Shaping a nanobody against a PAAR domain-containing protein

The site on this PAAR domain-containing protein from Pseudomonadota posed a problem of mixed chemistry. Its loops presented tryptophan, phenylalanine and leucine side chains alongside an aspartate and free backbone groups, so a binder had to cover nonpolar surface without stranding the polar atoms beside it. All structures below were modelled, and every effect on binding came from calculation rather than from the bench.

Target sequence: MSYGIAVVGLDAAGGSQLGGGQGWFSVDGQPAVLIGDAVAGHGLPPHSPSPSMVQGSSWLTLDGEPVCRAGHAASCGHGSSGRPWFTLPD

Starting nanobody sequence: QVQLQESGGGLVQAGGSLRLSCVASGRSIDDDAMVWFRQAPGKERKFVAAIRDGKTRYAESVKGRFTISRDNAKNTVHLQMNSLKPEDTAVYYCHSLSQYERAQYWGKGTQVTVSS

Co-folded model of the target and the binder:
């Protein structure tokens, strides 16, 4: 299981990570995903119309909000993928 | 604006030690999250060690052998690498993340080669 940082577009929690919580910190050219960021709708409720990230790292915050990484859940219950080379310590 | 410069790489026999340094210029990095990454030939870059607010974290493959530390007086982060293995052969990169500037910075890397 990878604990890599989740980024917009390249990662998904059932649906694609959409980001929007910050735009200044990027990995692999895509903004890092924060708690509260939307995930694209992907199926029947609660996977639609727009789940949001509900878990995040205690190690790294951006603009006061925890960053999401692989295995952190969206509100629909899916765990996110992440960038395997840029891991968060926890 | 920060510039990061790594040094201390080189060729070492297995079981040996090296100490890498990452010297920052442009401003103090005291409040930055500082991270070492490494990239072996043909492989993806990987996390090695991080330090933020005195707390340290390590990749499992280096835990107990490597120590990250910060010398704020010299605006420098170190990576002490003990009990080196051929698998530790890589280019080592220093990375800083500044919440205040809302910016991140990368060094150009330093080569570490561990011979058997």
């Amino acid at each position: 299981m990878s604990y890599g940082i989740a980024v917009v577009g390249l990662d998904a929690a059932g649906g694609s990570q959409l980001g929007g919580g910050q735009g200044w910190f990027s990995v692999d050219g895509q903004p890092a995903v924060l708690i509260g960021d939307a995930v694209a709708g992907h199926g029947l409720p609660p996977h639609s119309p727009s789940p949001s990230m509900v878990q995040g790292s205690s190690w790294l915050t951006l603009d006061g909000e925890p960053v999401c990484r692989a295995g952190h859940a969206a509100s629909c219950g899916h765990g996110s993928s992440g960038r395997p080379w840029f891991t968060l310590p926890d | 604006q920060v510039q990061l410069q790594e040094s201390g790489g080189g060729l070492v026999q297995a079981g040996g030690s090296l100490r890498l340094s990452c010297v920052a210029s442009g401003r103090s990095i005291d409040d930055d999250a500082m991270v070492w990454f490494r990239q072996a030939p043909g492989k993806e870059r990987k996390f090695v060690a991080a330090i933020r607010d005195g707390k340290t974290r390590y990749a499992e493959s280096v835990k107990g052998r490597f120590t990250i530390s910060r010398d704020n007086a010299k605006n420098t982060v170190h990576l002490q690498m003990n009990s080196l293995k051929p698998e530790d052969t890589a280019v080592y990169y220093c990375h800083s993340l500044s919440q205040y500037e809302r910016a991140q910075y990368w060094g150009k890397g330093t080569q570490v080669t561990v011979s058997s």

Residues are numbered sequentially along each chain, not by an antibody scheme. In the starting complex, the nanobody's framework covered target Trp85 and Phe86, its CDR2 loop lay against target Trp59, and its CDR3 loop reached target Trp24, Phe25 and the stretch from Leu60 to Asp63. Each mutant was built on, and compared with, the best design so far, called the reference. All mutations were in the nanobody.

1. R102F lowered predicted affinity. In CDR3, Arg102 had packed against target Trp24 and formed a salt bridge with target Asp63. Phenylalanine offers a ring for packing but cannot pair with a carboxylate, which may explain the loss, although the mutant could not be placed reliably on the target.

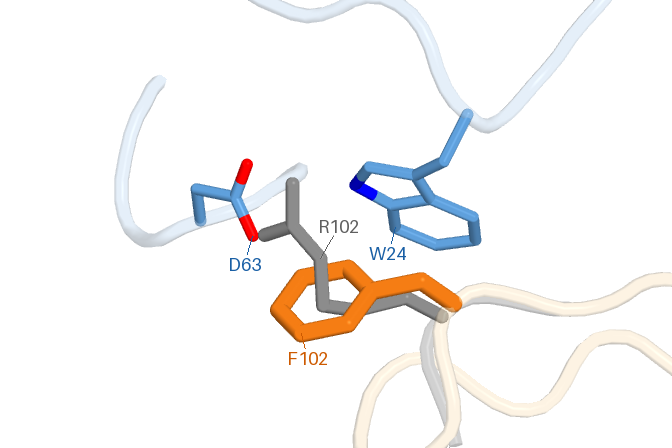
R102F overlaid on the earlier pose beside target Trp24 and Asp63, with the old side chain gray, the new one orange and target residues blue. The close-ups each come from a single predicted structure, whose polar contacts are dashed; the text goes by what most predictions agree on, which may be fewer bonds.

2. With R57F, predicted affinity rose sharply, and the mutant became the reference. Arg57 in CDR2 had rested on target Trp59 and Pro89 without a salt bridge, whereas Phe57 packed against target Ser2, Thr87, Leu88 and Pro89. A rigid, uncharged ring probably suited this patch because it covered more residues without the cost of stripping water from an unpaired charge.

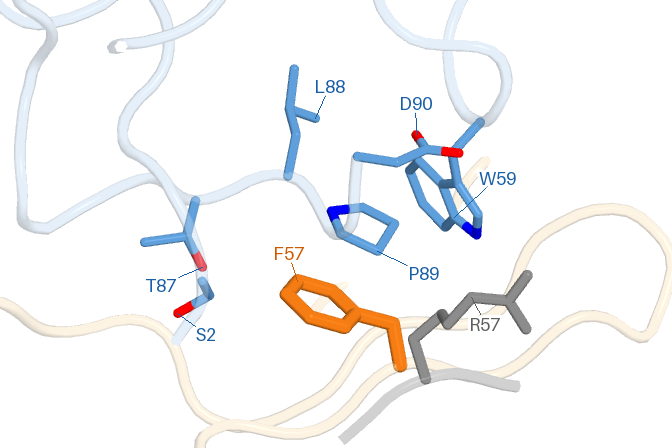
R57F among target Ser2, Trp59, Thr87, Leu88 and Pro89.

3. The combination I51R, S98Q and R102K brought a steep fall in predicted affinity. Ile51 in CDR2 had only grazed target Trp59, as Ser98 in CDR3 had target Trp24. Lysine preserved the charge of Arg102, while Arg51 put a charge in place of a hydrocarbon. No dependable complex emerged, and the cause could not be assigned.

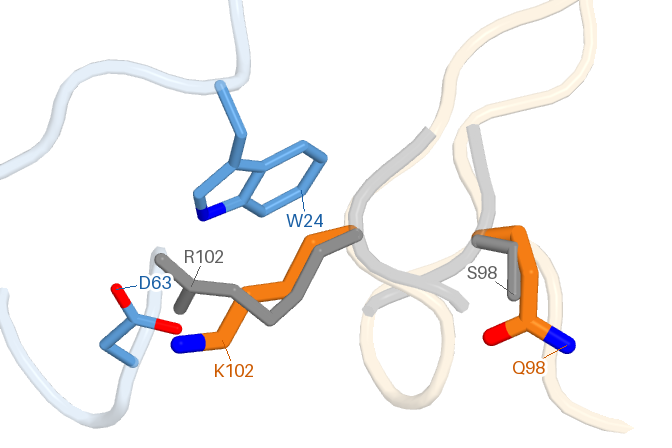
R102K and S98Q near target Trp24 and Asp63.

4. Predicted affinity also fell steeply with Q99D. In CDR3, Gln99 had hydrogen-bonded to the backbone of target Thr61. Aspartate is shorter, lacks the amide donor and adds negative charge near target Asp63. These were plausible liabilities in this reference, but the modelled pose was too uncertain to confirm any of them.

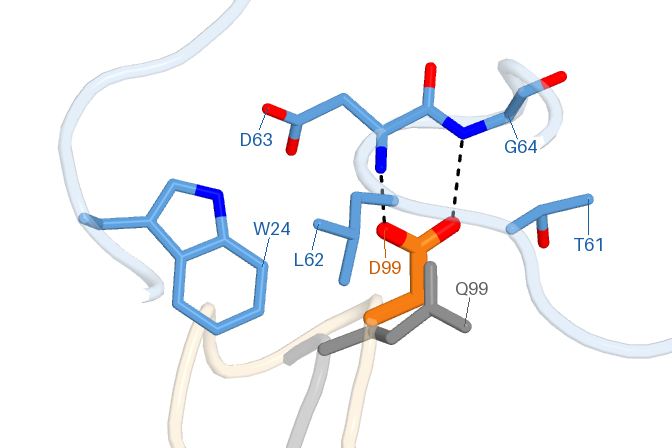
Q99D beside target Thr61, Leu62, Asp63 and Gly64.

5. Together, I51Q, F57M and R102I greatly reduced predicted affinity. The mutant exchanged the Phe57 ring for a flexible chain, removed the charge that paired with target Asp63 and made the marginal position 51 polar. Either of the first two changes could have been costly, but no settled binding mode was found.

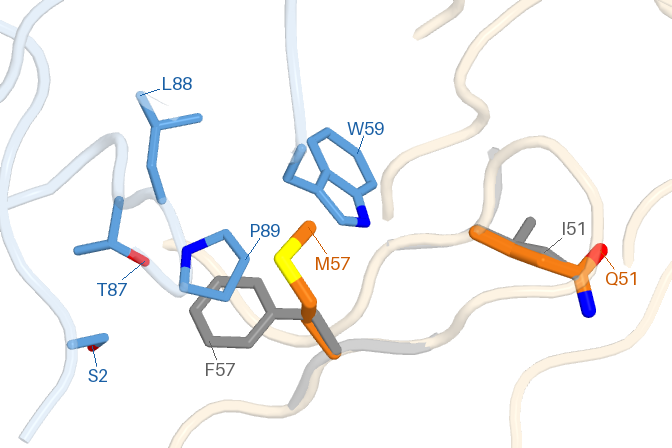
F57M and I51Q overlaid on the earlier pose near target Trp59, Thr87, Leu88 and Pro89.

6. A33R, K55R and F57D caused a large drop in predicted affinity. Ala33 in CDR1 and Lys55 in CDR2 had brushed target Trp59, yet none of the three new side chains held a steady contact. The nanobody shifted, Arg52 lost its packing and backbone hydrogen bond with target Trp59, and Leu97 left target Leu60. A carboxylate was probably ill suited to the patch Phe57 had covered, though the arginines may have contributed.

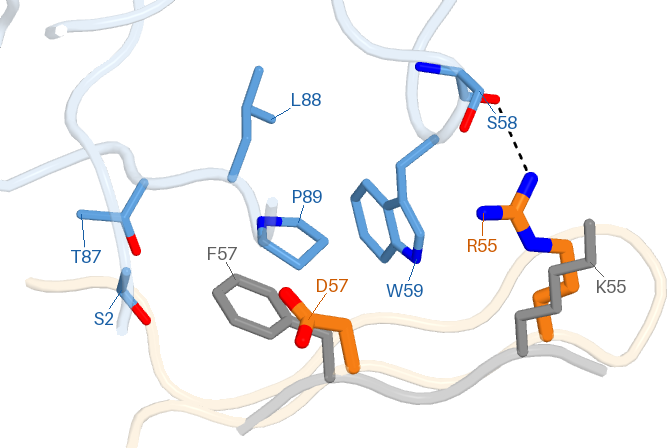
F57D and K55R near target Trp59, Thr87, Leu88 and Pro89.

7. For F57Y with R102V, predicted affinity was far lower. Tyrosine retained the ring that had lain on target Thr87 to Pro89 and added a hydroxyl, while valine could not reproduce the salt bridge to target Asp63. The placement was unreliable, and the accompanying mutation left tyrosine's own suitability unresolved.

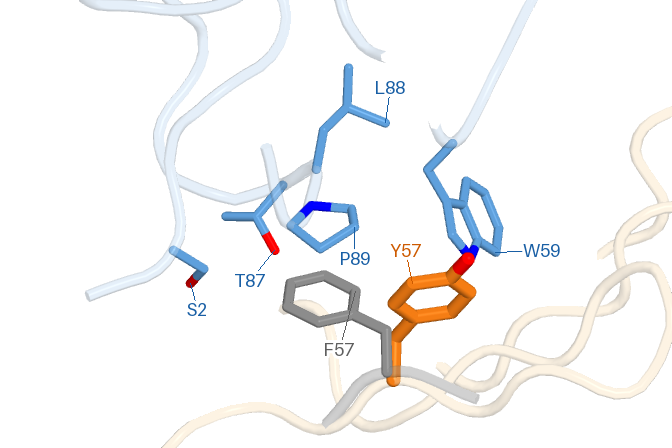
F57Y overlaid on the earlier pose beside target Ser2, Thr87, Leu88 and Pro89.

8. The mutant carrying R52K, S98H and R102M lost much of its predicted affinity. Arg52 had packed on target Trp59 and hydrogen-bonded to its backbone, and Ser98 had lain at the edge of target Trp24. Methionine kept some of the length of Arg102 but none of its charge. Loss of the salt bridge was again a candidate, though no trustworthy pose separated the three effects.

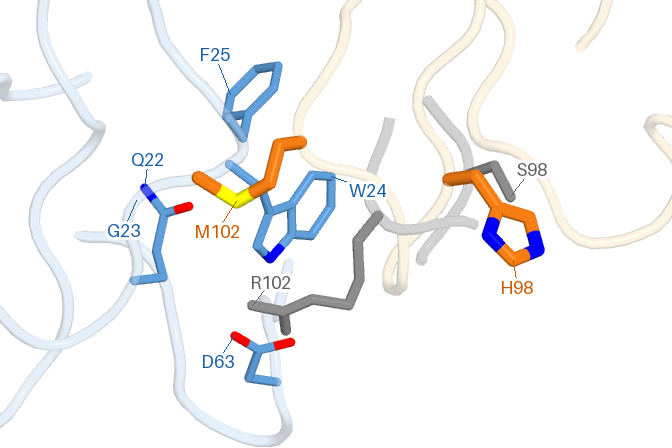
R102M and S98H overlaid on the earlier pose near target Trp24, Phe25 and Asp63.

9. A marked fall in predicted affinity followed I51V and R52F. Valine merely trimmed a side chain that scarcely reached target Trp59, whereas phenylalanine replaced the long, cationic Arg52 lying against it. That tryptophan may favor a flexible cation over a second ring, but the mutations were not isolated and the complex was poorly defined.

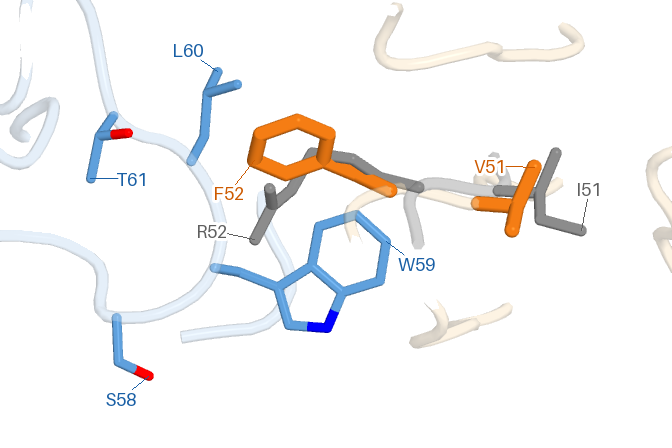
R52F and I51V near target Trp59, Leu60 and Thr61.

10. Predicted affinity fell with A33L, A50G and S98N. Leu33 gained packing on target Trp59 and Leu60, Gly50 gave up most of the contact Ala50 had made with that tryptophan, and Asn98 remained peripheral to target Trp24. Elsewhere, Arg52 stopped packing on target Trp59, while Gln99 and Gln104 lost hydrogen bonds to the backbone of target Thr61 and Ser26, respectively. The added nonpolar contact apparently did not repay these losses.

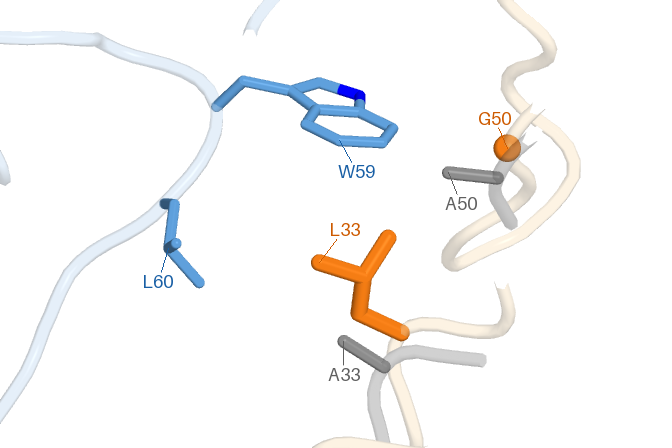
A33L and A50G beside target Trp59 and Leu60.

11. K55F, F57V and H95D sent predicted affinity sharply down. Valine offered less surface than Phe57, and Phe55 added a ring where lysine had hardly met target Trp59. In CDR3, His95 had packed on target Phe86, an unpromising neighbor for a carboxylate. With no credible pose, these explanations remained conjectural.

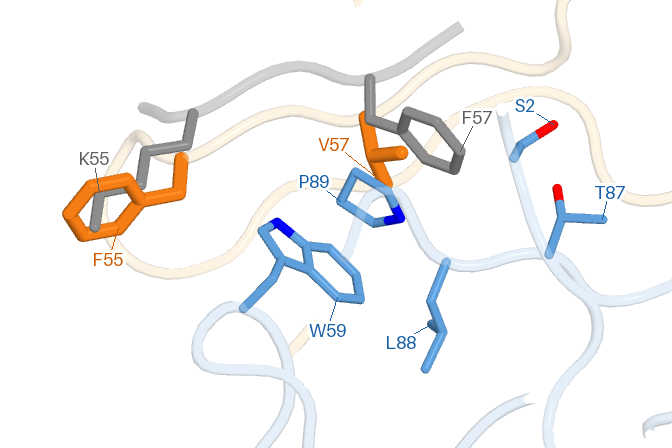
F57V and K55F near target Trp59, Thr87, Leu88 and Pro89.

12. Pairing S98R with R102K decreased predicted affinity. Lys102 kept both the packing on target Trp24 and the salt bridge to target Asp63, and Arg98, like serine, made only glancing contact with the tryptophan. The contacts therefore did not explain the fall, but they showed that retaining the salt bridge was no guarantee against one.

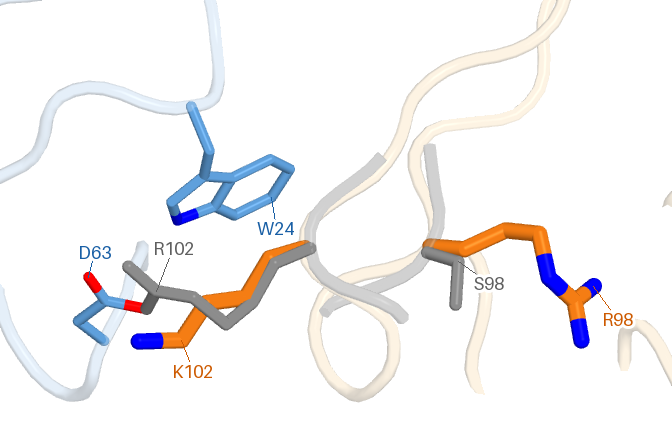
R102K and S98R beside target Trp24 and Asp63.

13. Q99D and Q104D together raised predicted affinity, giving a new reference. Where Gln99 had bonded to the backbone of target Thr61, Asp99 hydrogen-bonded to that threonine and to the backbone of target Asp63 and Gly64, and packed on target Leu62. A carboxylate accepts bonds from backbone amides well, which may have offset repulsion from target Asp63. In CDR3, position 104 stayed against target Phe25 but lost its bond to the backbone of target Ser26. Since Q99D alone had been strongly unfavorable, the gain depended on Q104D, for reasons the contacts did not reveal.

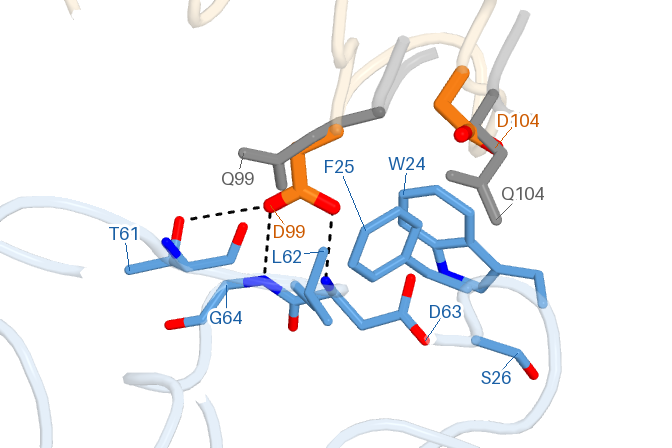
Q99D and Q104D with target Phe25, Ser26 and Thr61 to Gly64.

14. Predicted affinity rose again with R52K, Y100R and E101Y, and all three were carried forward. Lys52 still packed on target Trp59 but lacked arginine's hydrogen bond to its backbone. Positions 100 and 101 in CDR3 made no lasting target contact before or after, although Asp99 gained packing on target Thr61. An indirect adjustment of the loop was possible, but no single mutation could be credited.

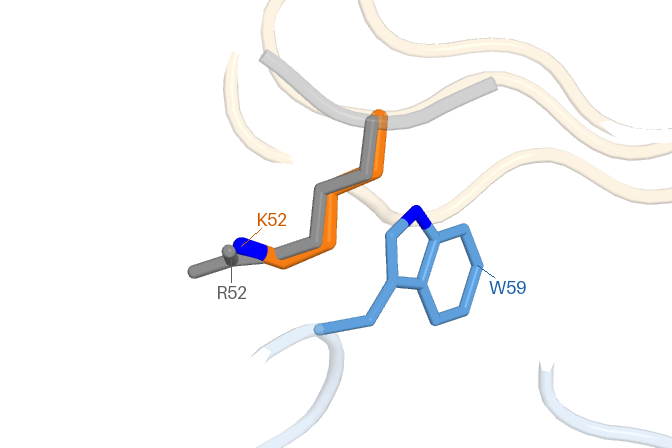
R52K against target Trp59.

15. L97R alone produced a large fall in predicted affinity. Leu97 in CDR3 had nestled among target Trp24, Phe25, Leu60 and Leu62. The mutant could not be positioned with confidence, most likely because this nonpolar cluster accommodated a compact hydrocarbon much better than a long, charged side chain.

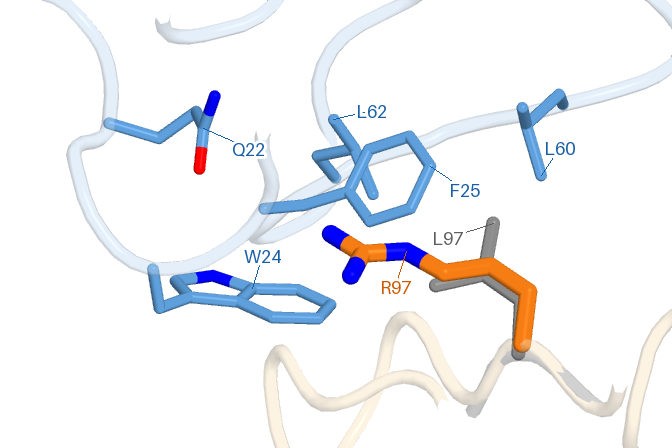
L97R overlaid on the earlier pose among target Trp24, Phe25, Leu60 and Leu62.

16. With K52V, K55Y and S98Y, predicted affinity dropped substantially. Valine lacked the reach and charge of Lys52 on target Trp59, and the tyrosines added bulk at two positions that had only skirted target Trp59 and Trp24. The result echoed mutant 9, which also removed the cation at 52, but an uncertain pose again prevented attribution.

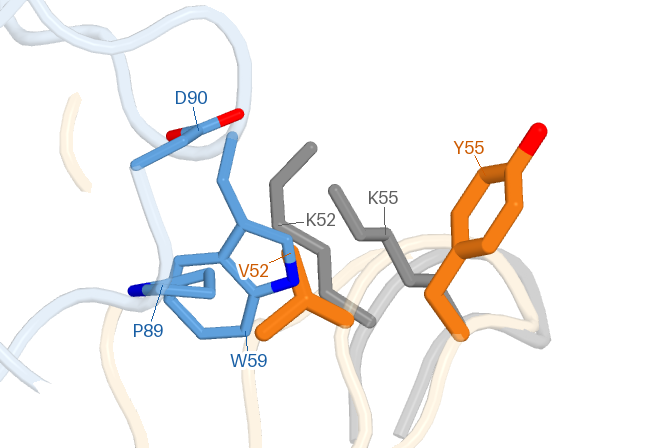
K52V and K55Y overlaid on the earlier pose near target Trp59, Pro89 and Asp90.

17. A103S left predicted affinity essentially unchanged, and the reference was retained. Both alanine and serine at this CDR3 position made minimal contact with target Trp24, so the added hydroxyl appeared to have little to gain or disturb.

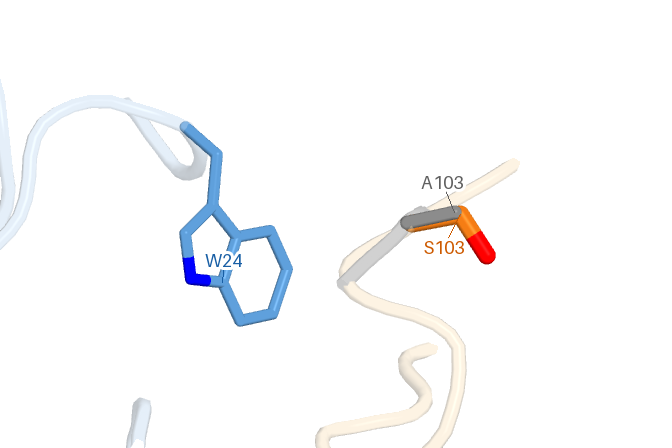
A103S near target Trp24.

The best design overall was mutant 14, which carried R52K, R57F, Q99D, Y100R, E101Y and Q104D. Its interface was modelled with confidence, and its predicted affinity was far above that of the starting nanobody.

Final nanobody sequence: QVQLQESGGGLVQAGGSLRLSCVASGRSIDDDAMVWFRQAPGKERKFVAAIKDGKTFYAESVKGRFTISRDNAKNTVHLQMNSLKPEDTAVYYCHSLSDRYRADYWGKGTQVTVSS

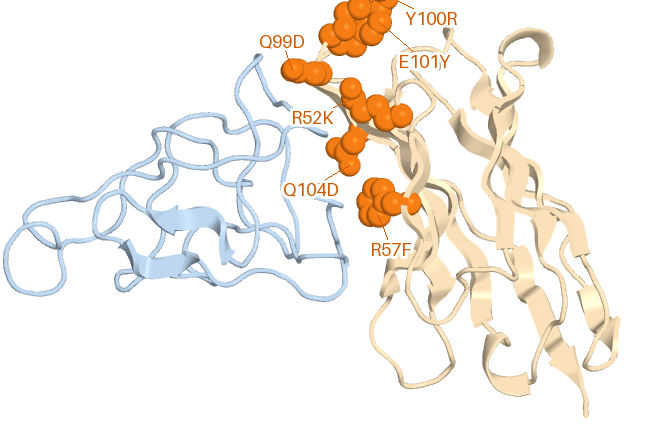
The final complex, with the target pale blue, the nanobody pale orange and the side chains that differ from the start as orange spheres.

The predictions favored a binder that covered the target's nonpolar patches with matching side chains. The clearest cases were phenylalanine at 57, finally resting on target Trp59 and Thr87 to Pro89, and leucine at 97, within the cluster around target Trp24 and Phe25. Arginine was much poorer at both positions. Framework residues Phe37, Glu44, Arg45, Phe47 and Trp106 covered target Trp85, with Phe47 adding a backbone hydrogen bond, while Phe37 and His95 met target Phe86. The framework was never varied, so its role was inferred from contacts alone.

At the polar margins, the predictions favored arginine at 102, between target Trp24 and Asp63, and aspartate at 99 against the target's Thr61 to Gly64 loop, provided aspartate was also present at 104. Beside target Trp59, the best design had lysine at 52 and alanines at 33 and 50. The changes to avoid were charge at 57 or 97, loss of Arg102 and Q99D on its own. More tentatively, since they were only tested in combination, removing the cation at 52 or enlarging the peripheral residues 33, 55 and 98 always accompanied a fall in predicted affinity.